Interface mutations in a nanobody against a bacterial (2Fe-2S)-binding protein

The starting design is a nanobody that sits mainly against loops of a bacterial (2Fe-2S)-binding protein, using CDR1, CDR2 and part of its framework. All structures and outcomes here are computational predictions, untested by experiment.

Target sequence: MPLLDVEGFGTIDADDGTRLVNAVRATGADIGHRCGGQAKCTTCRVTFSEGEPGPMTRAEYDKLAQTNALGDYRLACQIRVDRPMTVTPLMLAEEMGWDNPGPEPAADVEPEAQWHEREALASEE

Starting nanobody: QVQLVETGGGLVQPGGSLRLSCTASGFSISRYRLTWYRQAPGKQRELVAVILPGIDEINYTDSVRGRFTISRDNTKNMVYLQMNSLKPEDTAVYYCNVNGYSSWGQGTQVTVSS

Predicted starting complex, target first:
Amino acid sequence: MPLLDVEGFGTIDADDGTRLVNAVRATGADIGHRCGGQAKCTTCRVTFSEGEPGPMTRAEYDKLAQTNALGDYRLACQIRVDRPMTVTPLMLAEEMGWDNPGPEPAADVEPEAQWHEREALASEE
Amino acid sequence: QVQLVETGGGLVQPGGSLRLSCTASGFSISRYRLTWYRQAPGKQRELVAVILPGIDEINYTDSVRGRFTISRDNTKNMVYLQMNSLKPEDTAVYYCNVNGYSSWGQGTQVTVSS
Repeated sequence: MPLLDVEGFGTIDADDGTRLVNAVRATGADIGHRCGGQAKCTTCRVTFSEGEPGPMTRAEYDKLAQTNALGDYRLACQIRVDRPMTVTPLMLAEEMGWDNPGPEPAADVEPEAQWHEREALASEE
Repeated sequence: QVQLVETGGGLVQPGGSLRLSCTASGFSISRYRLTWYRQAPGKQRELVAVILPGIDEINYTDSVRGRFTISRDNTKNMVYLQMNSLKPEDTAVYYCNVNGYSSWGQGTQVTVSS
């Protein structure tokens, strides 16, 4: 079981392949997921200090490119915990003044659980 | 080593202004969530303001909105809190914090008293 360290909230042993946004929630962090994990809102922003995967889903890449954020942060709703990871959630519901973090994300990555190398994603219009 | 040092507190009359500074050392603030918290005697520490990395999205607790302004200077590695129209209920020790990382400074005392 890969170890997930969420800075400020502690560590957990995550089942291999657990959706990162849900593993972060399991530490008690109120990380944003205002679109319910569909890569439409960017409130599930994290940065990695260890274990950042290279590949992205199409939805993650397109959202980060659209908002000019490629290389700045990742979307936890589009990542599975498949290795030791250390992350920092960037948008917490209490700090952002929200009543709640958003609709509960599904257990599996949506809208499409397929990962591609970033270079391949970048070559498409 | 990671350090956060708050300065700029003091005694001020109601309606007055102060500017707090937070100097970070041992890391660059440019990619981190930055917050100001305050703690009044006998009360729990409460959020005052947050500024996010990149686009600098900002939120304030309702009691300071319109009176306080958070900002950052990445080149000087500093975070600021401009406090205007100060009230007695703003009296507290003010702390800055980075990304929920557990490094808290000693804080800076703000006292608003006639």

Numbering is sequential along each chain and follows no antibody scheme. The target's helical Glu95 forms a salt bridge with binder Arg33, hydrogen bonds to Tyr37 and rests against Leu47 and Val50. Arg33 also hydrogen bonds to the backbone of target Pro89 and lies against Leu90 and Leu92. In CDR2, Leu52, Pro53 and Asn59 meet target Met91, Leu90 and Met96, respectively, while Glu57 pairs with target Arg45. Binder Arg31 hydrogen bonds to the target backbone at Gly71, as Asn59 does at Glu95 and Met96. Each design is made from, and compared with, the best so far, called the incumbent.

The first design combines G54F, G100Q and Y101S and is predicted to bind far better, becoming the incumbent. Where Gly54 had no lasting contact, Phe54 lays its ring against target Thr47, Asp72, Tyr73 and Leu90. Neither new CDR3 residue engages the target steadily. Burial of the ring is the likeliest source of the gain, though the mutations are not separated here.

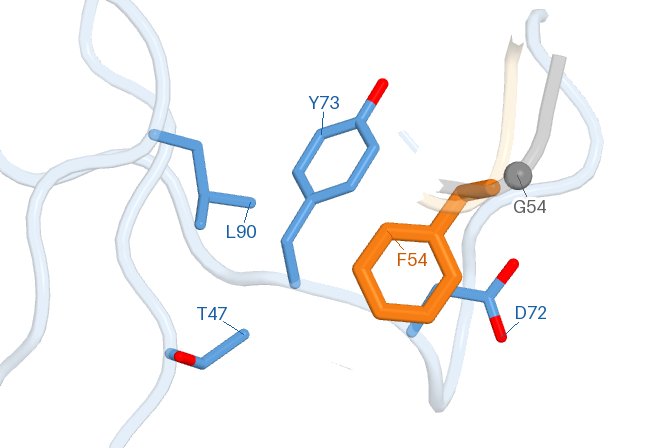
G54F is shown with the old residue in gray, the new side chain in orange and target Thr47, Asp72, Tyr73 and Leu90 in blue. Here and below, any dashes link polar atoms that lie close in one sampled model; a bond that most other predictions lack is treated as absent in the text.

Together, R33I, I55D and Q100N are strongly disfavored by the calculation, which finds no reliable pose. Isoleucine cannot reproduce the salt bridge or side-chain hydrogen bond of binder Arg33. That loss is a plausible cause, since Ile55 and Gln100 have little contact to lose.

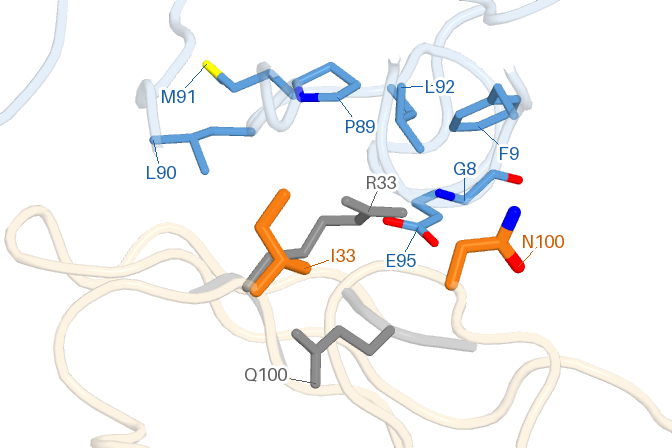
R33I and Q100N are overlaid on the incumbent's pose near target Phe9, Pro89 and Glu95.

T35K, in CDR1, is predicted to bind better and is kept. Thr35 only grazes target Glu95, whereas the longer, positive lysine forms a salt bridge with it. Binder Gln100 also settles against target Gly8 and Phe9. These gains apparently outweigh the packing that Arg33 and Val50 lose with target Leu92 and Glu95.

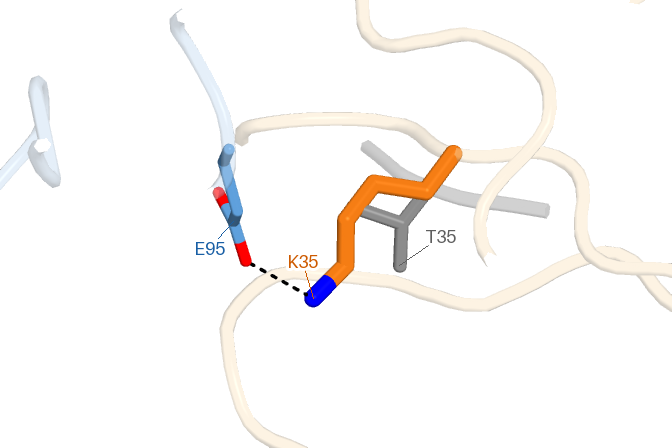
T35K is shown beside target Glu95.

A design carrying K35Y, L52M and N99H is predicted to bind far worse and cannot be placed with confidence. It replaces the lysine paired with target Glu95, the leucine against Met91 and Met96, and the asparagine now hydrogen bonded to Glu7. Any of these changes could be responsible.

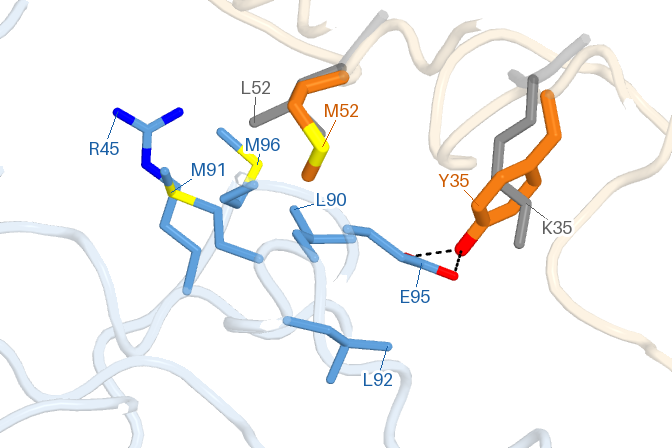
L52M and K35Y appear with target Met91, Glu95 and Met96.

N99Y is disfavored by the calculation. The hydrogen bond from Asn99 in CDR3 to target Glu7 gives way to a glancing contact, suggesting that the compact amide fits here better than a bulky ring. Restored packing by binder Arg33 and Val50 does not compensate.

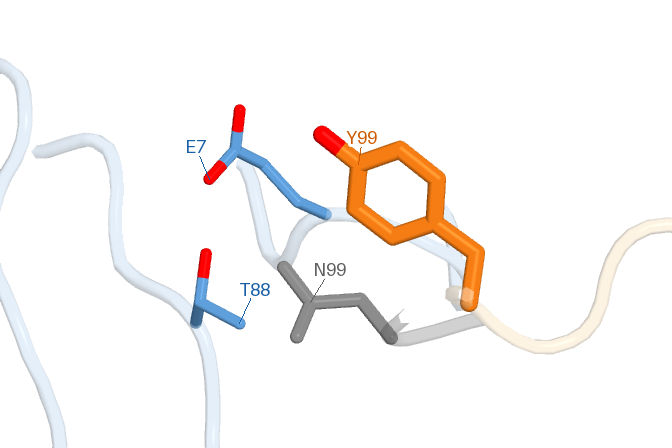
N99Y is shown with target Glu7 and Thr88.

With E57F, the nanobody is predicted to bind far worse, and no dependable pose emerges. Phenylalanine removes the negative charge that pairs with target Arg45, which implies that this salt bridge helps anchor CDR2.

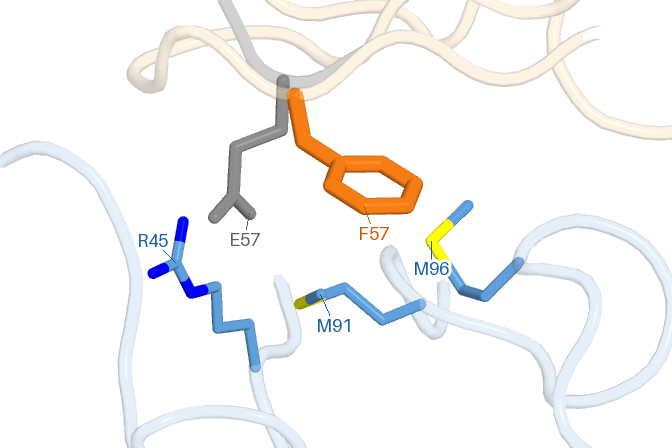
E57F appears alongside target Arg45, Met91 and Met96.

L52R is heavily disfavored by the calculation, leaving the binding mode uncertain. Leu52 rests on target Met91 and Met96, and a charged group probably suits that nonpolar surface poorly, especially with target Arg45 nearby.

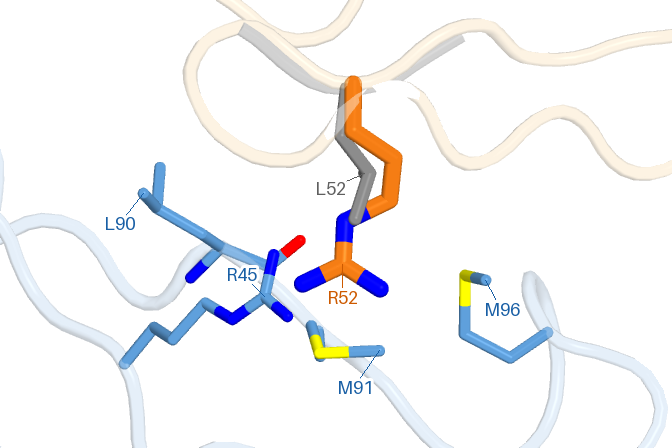
L52R is overlaid on the incumbent's pose near target Arg45, Met91 and Met96.

I55G is favored by the calculation and joins the incumbent. Ile55 merely brushes target Arg45, Thr67 and Tyr73, and glycine makes no steady contact. Elsewhere, binder Arg31 gains packing with target Thr47, and Val50 returns to Glu95. Glycine's backbone freedom may let CDR2 settle more comfortably.

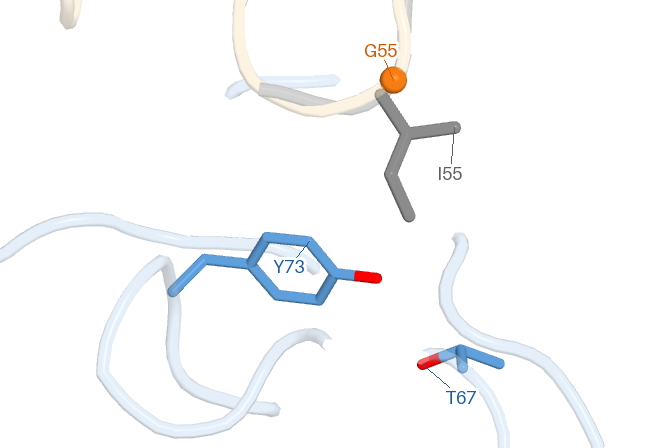
I55G is shown with target Thr67 and Tyr73.

Combining R33Y, K35S and Q100L gives a design predicted to bind far worse, with no reliable placement. In the incumbent, Arg33 and Lys35 form salt bridges with target Glu95, and Gln100 hydrogen bonds to it. Stripping the carboxylate of these partners at once probably explains the result, though no single mutation can be blamed.

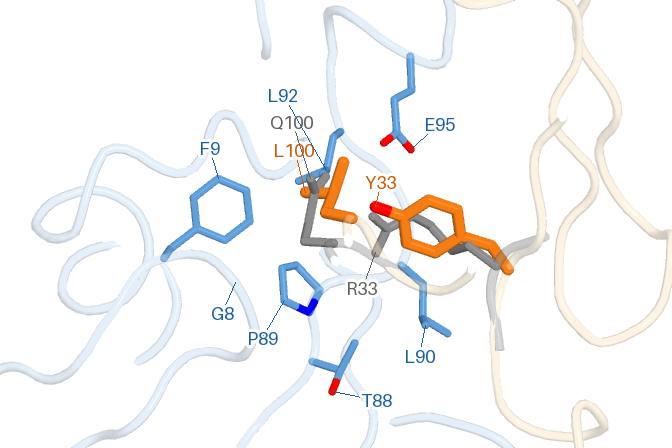
R33Y and Q100L are overlaid on the incumbent's pose near target Phe9, Leu92 and Glu95.

The set R33P, F54Y and N99Q is strongly disfavored by the calculation and yields no trustworthy pose. Proline removes a charge facing target Glu95 and may distort CDR1. Tyrosine adds a hydroxyl to the ring beside target Tyr73 and Leu90, and glutamine lengthens a side chain resting on target Thr88. Their separate effects are unknown.

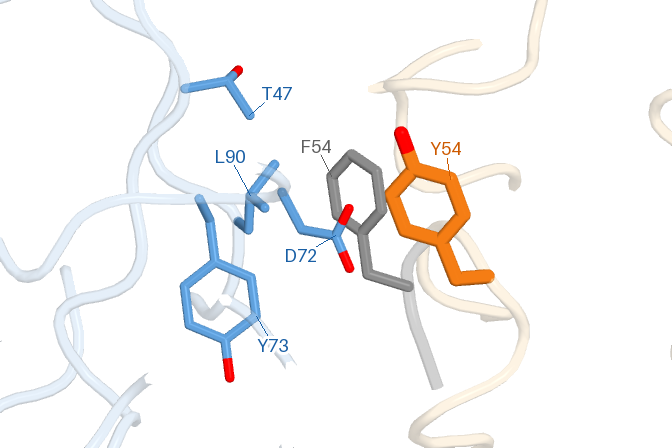
F54Y is overlaid on the incumbent's pose near target Thr47, Asp72, Tyr73 and Leu90.

N59L is predicted to bind worse. Leucine still lies against target Met96 but cannot make asparagine's hydrogen bond to the Glu95 backbone, and binder Val50 loses its packing there. Nothing appears to repay those losses.

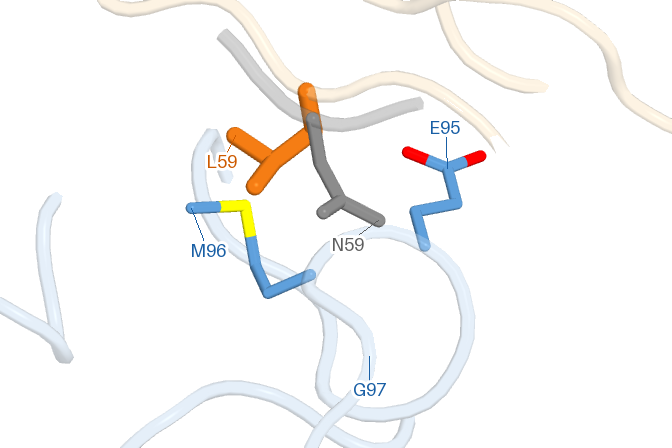
N59L appears with target Glu95, Met96 and Gly97.

The CDR1 mutation R31F is disfavored by the calculation. In the incumbent, Arg31 rests against target Thr47, whereas phenylalanine finds no lasting contact. A long, flexible, polar side chain probably reaches this part of the target more easily than a rigid nonpolar ring.

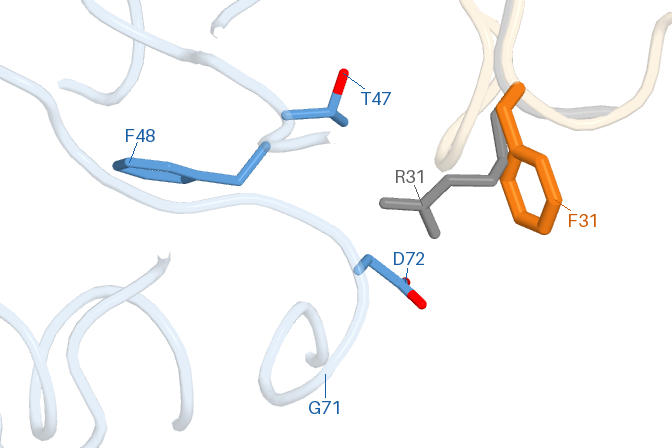
R31F is shown with target Thr47, Phe48, Gly71 and Asp72.

Y32K, R33K and N59L together are favored by the calculation, and all three are carried forward. Lys33 keeps the salt bridge to target Glu95 but hydrogen bonds to the backbone of Leu90 instead of Pro89. Lys32 has no stable contact, and Leu59 again meets target Met96. Binder Arg31 and Gln100 gain hydrogen bonds to the target backbone at Asp72 and Glu7, while Arg31, Val50 and Leu52 give up some packing. Since N59L alone is disfavored, the gain presumably depends on one or both CDR1 mutations.

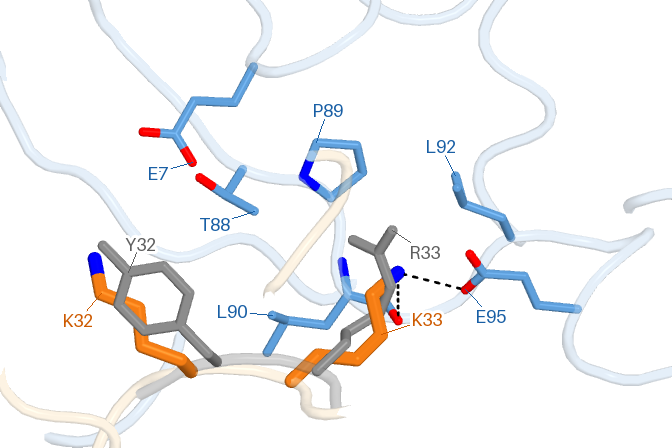
R33K and Y32K are shown with target Pro89, Leu90 and Glu95.

Q100K is predicted to bind far worse. Gln100 hydrogen bonds to the backbone of target Glu7 and lies against Phe9 and Leu92, whereas lysine only packs against Gly8 and Phe9. The amide's hydrogen bond seems more valuable than a positive charge, even near acidic residues.

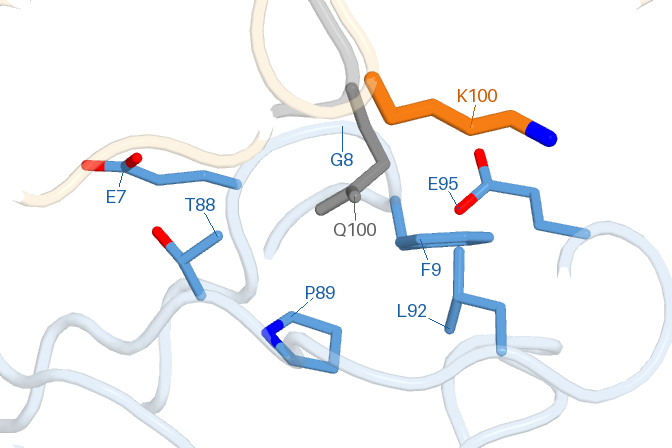
Q100K appears with target Glu7, Gly8, Phe9 and Leu92.

F54P is strongly disfavored by the calculation. Proline still touches target Asp72 and Tyr73 but no longer reaches Thr47 or Leu90, and binder Arg31 and Gln100 lose contacts with Asp72 and Phe9, respectively. A new salt bridge from binder Asp56 to target Arg45 evidently cannot replace the ring's broad packing.

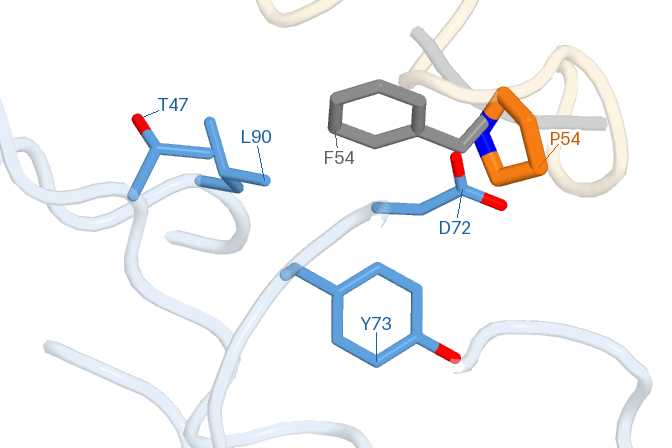
F54P is shown with target Thr47, Asp72, Tyr73 and Leu90.

R31K leaves predicted binding about the same, so the incumbent stands. Lysine loses the hydrogen bond to the backbone of target Asp72 and only skims Thr47, suggesting that this bond contributes little.

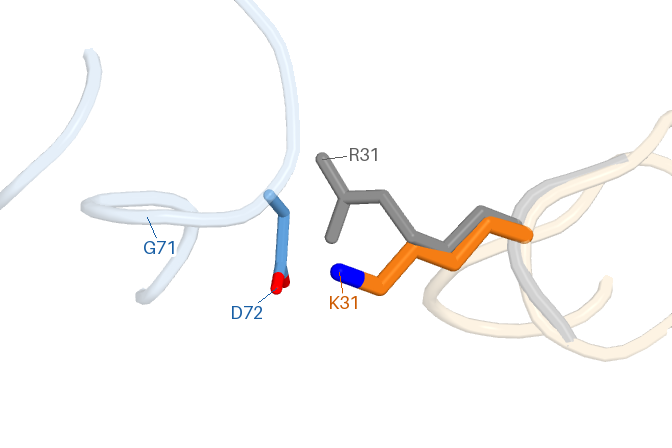
R31K appears beside target Gly71 and Asp72.

With F54H, the design is predicted to bind far worse. Histidine keeps packing with target Asp72 and Tyr73 and adds a hydrogen bond to Asp72, yet, like proline, it misses Thr47 and Leu90. Nonpolar coverage of the whole patch appears to matter more than the added bond.

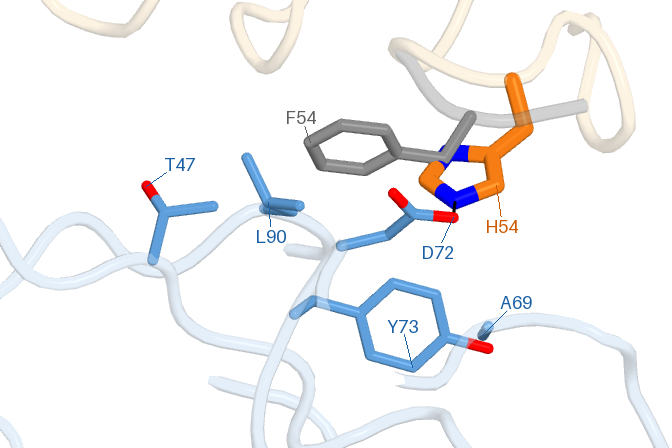
F54H is shown with target Thr47, Asp72, Tyr73 and Leu90.

The reversion K33R is sharply disfavored by the calculation. Arginine retains the salt bridge to target Glu95 but moves its backbone hydrogen bond from Leu90 back to Pro89, and binder Asn99 and Gln100 lose their hydrogen bonds to target Glu7. This isolates a benefit of Lys33 in this background, perhaps because the smaller side chain lets CDR3 seat against the target.

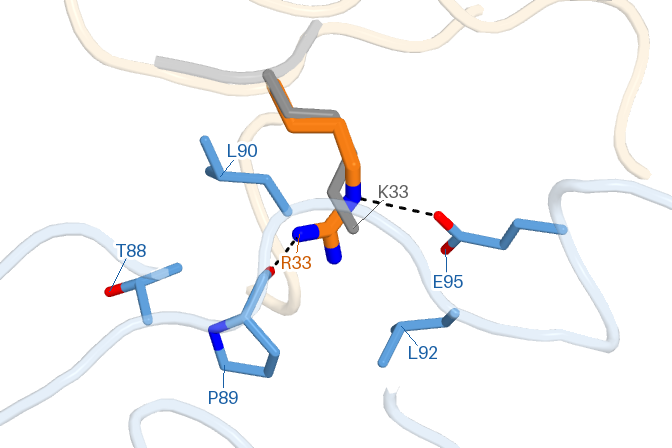
K33R appears with target Pro89, Leu90 and Glu95.

V50T is predicted to bind far worse and gives no dependable pose. Val50 makes only marginal contact with target Glu95, so the contacts do not explain so large an effect from exchanging a methyl group for a hydroxyl.

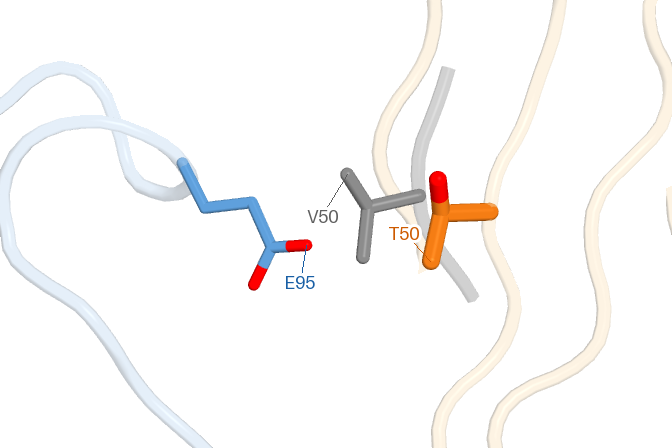
V50T is shown beside target Glu95.

The best design overall carries Y32K, R33K, T35K, G54F, I55G, N59L, G100Q and Y101S. It is predicted to bind far better than the starting nanobody, and its interface is modelled with confidence.

Final nanobody: QVQLVETGGGLVQPGGSLRLSCTASGFSISRKKLKWYRQAPGKQRELVAVILPFGDEILYTDSVRGRFTISRDNTKNMVYLQMNSLKPEDTAVYYCNVNQSSSWGQGTQVTVSS

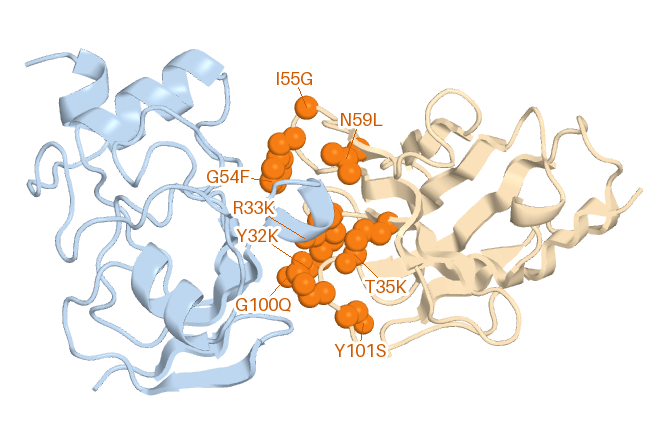
The final complex is shown with the target in pale blue, the binder in pale orange and side chains that differ from the start as orange spheres.

The predictions favor a binder that meets target Glu95 with lysines at positions 33 and 35, the former also bonding to the Leu90 backbone, and that pairs Glu57 with target Arg45. They favor phenylalanine at position 54, spanning target Thr47, Asp72, Tyr73 and Leu90, with nonpolar Leu52 and Pro53 against target Met91 and Leu90. In CDR3, the amides Asn99 and Gln100 are preferred as hydrogen bond partners for target Glu7. Glycine is favored over isoleucine at 55, position 31 accepts arginine or lysine, and Leu59 appears in a favored design only alongside Lys32 and Lys33. The changes to avoid, according to the calculation, are removing the salt-bridging charges, placing arginine at 52 or lysine at 100, putting an aromatic ring at 31 or 99, exchanging Phe54 for a smaller or more polar residue, and replacing Val50 with threonine.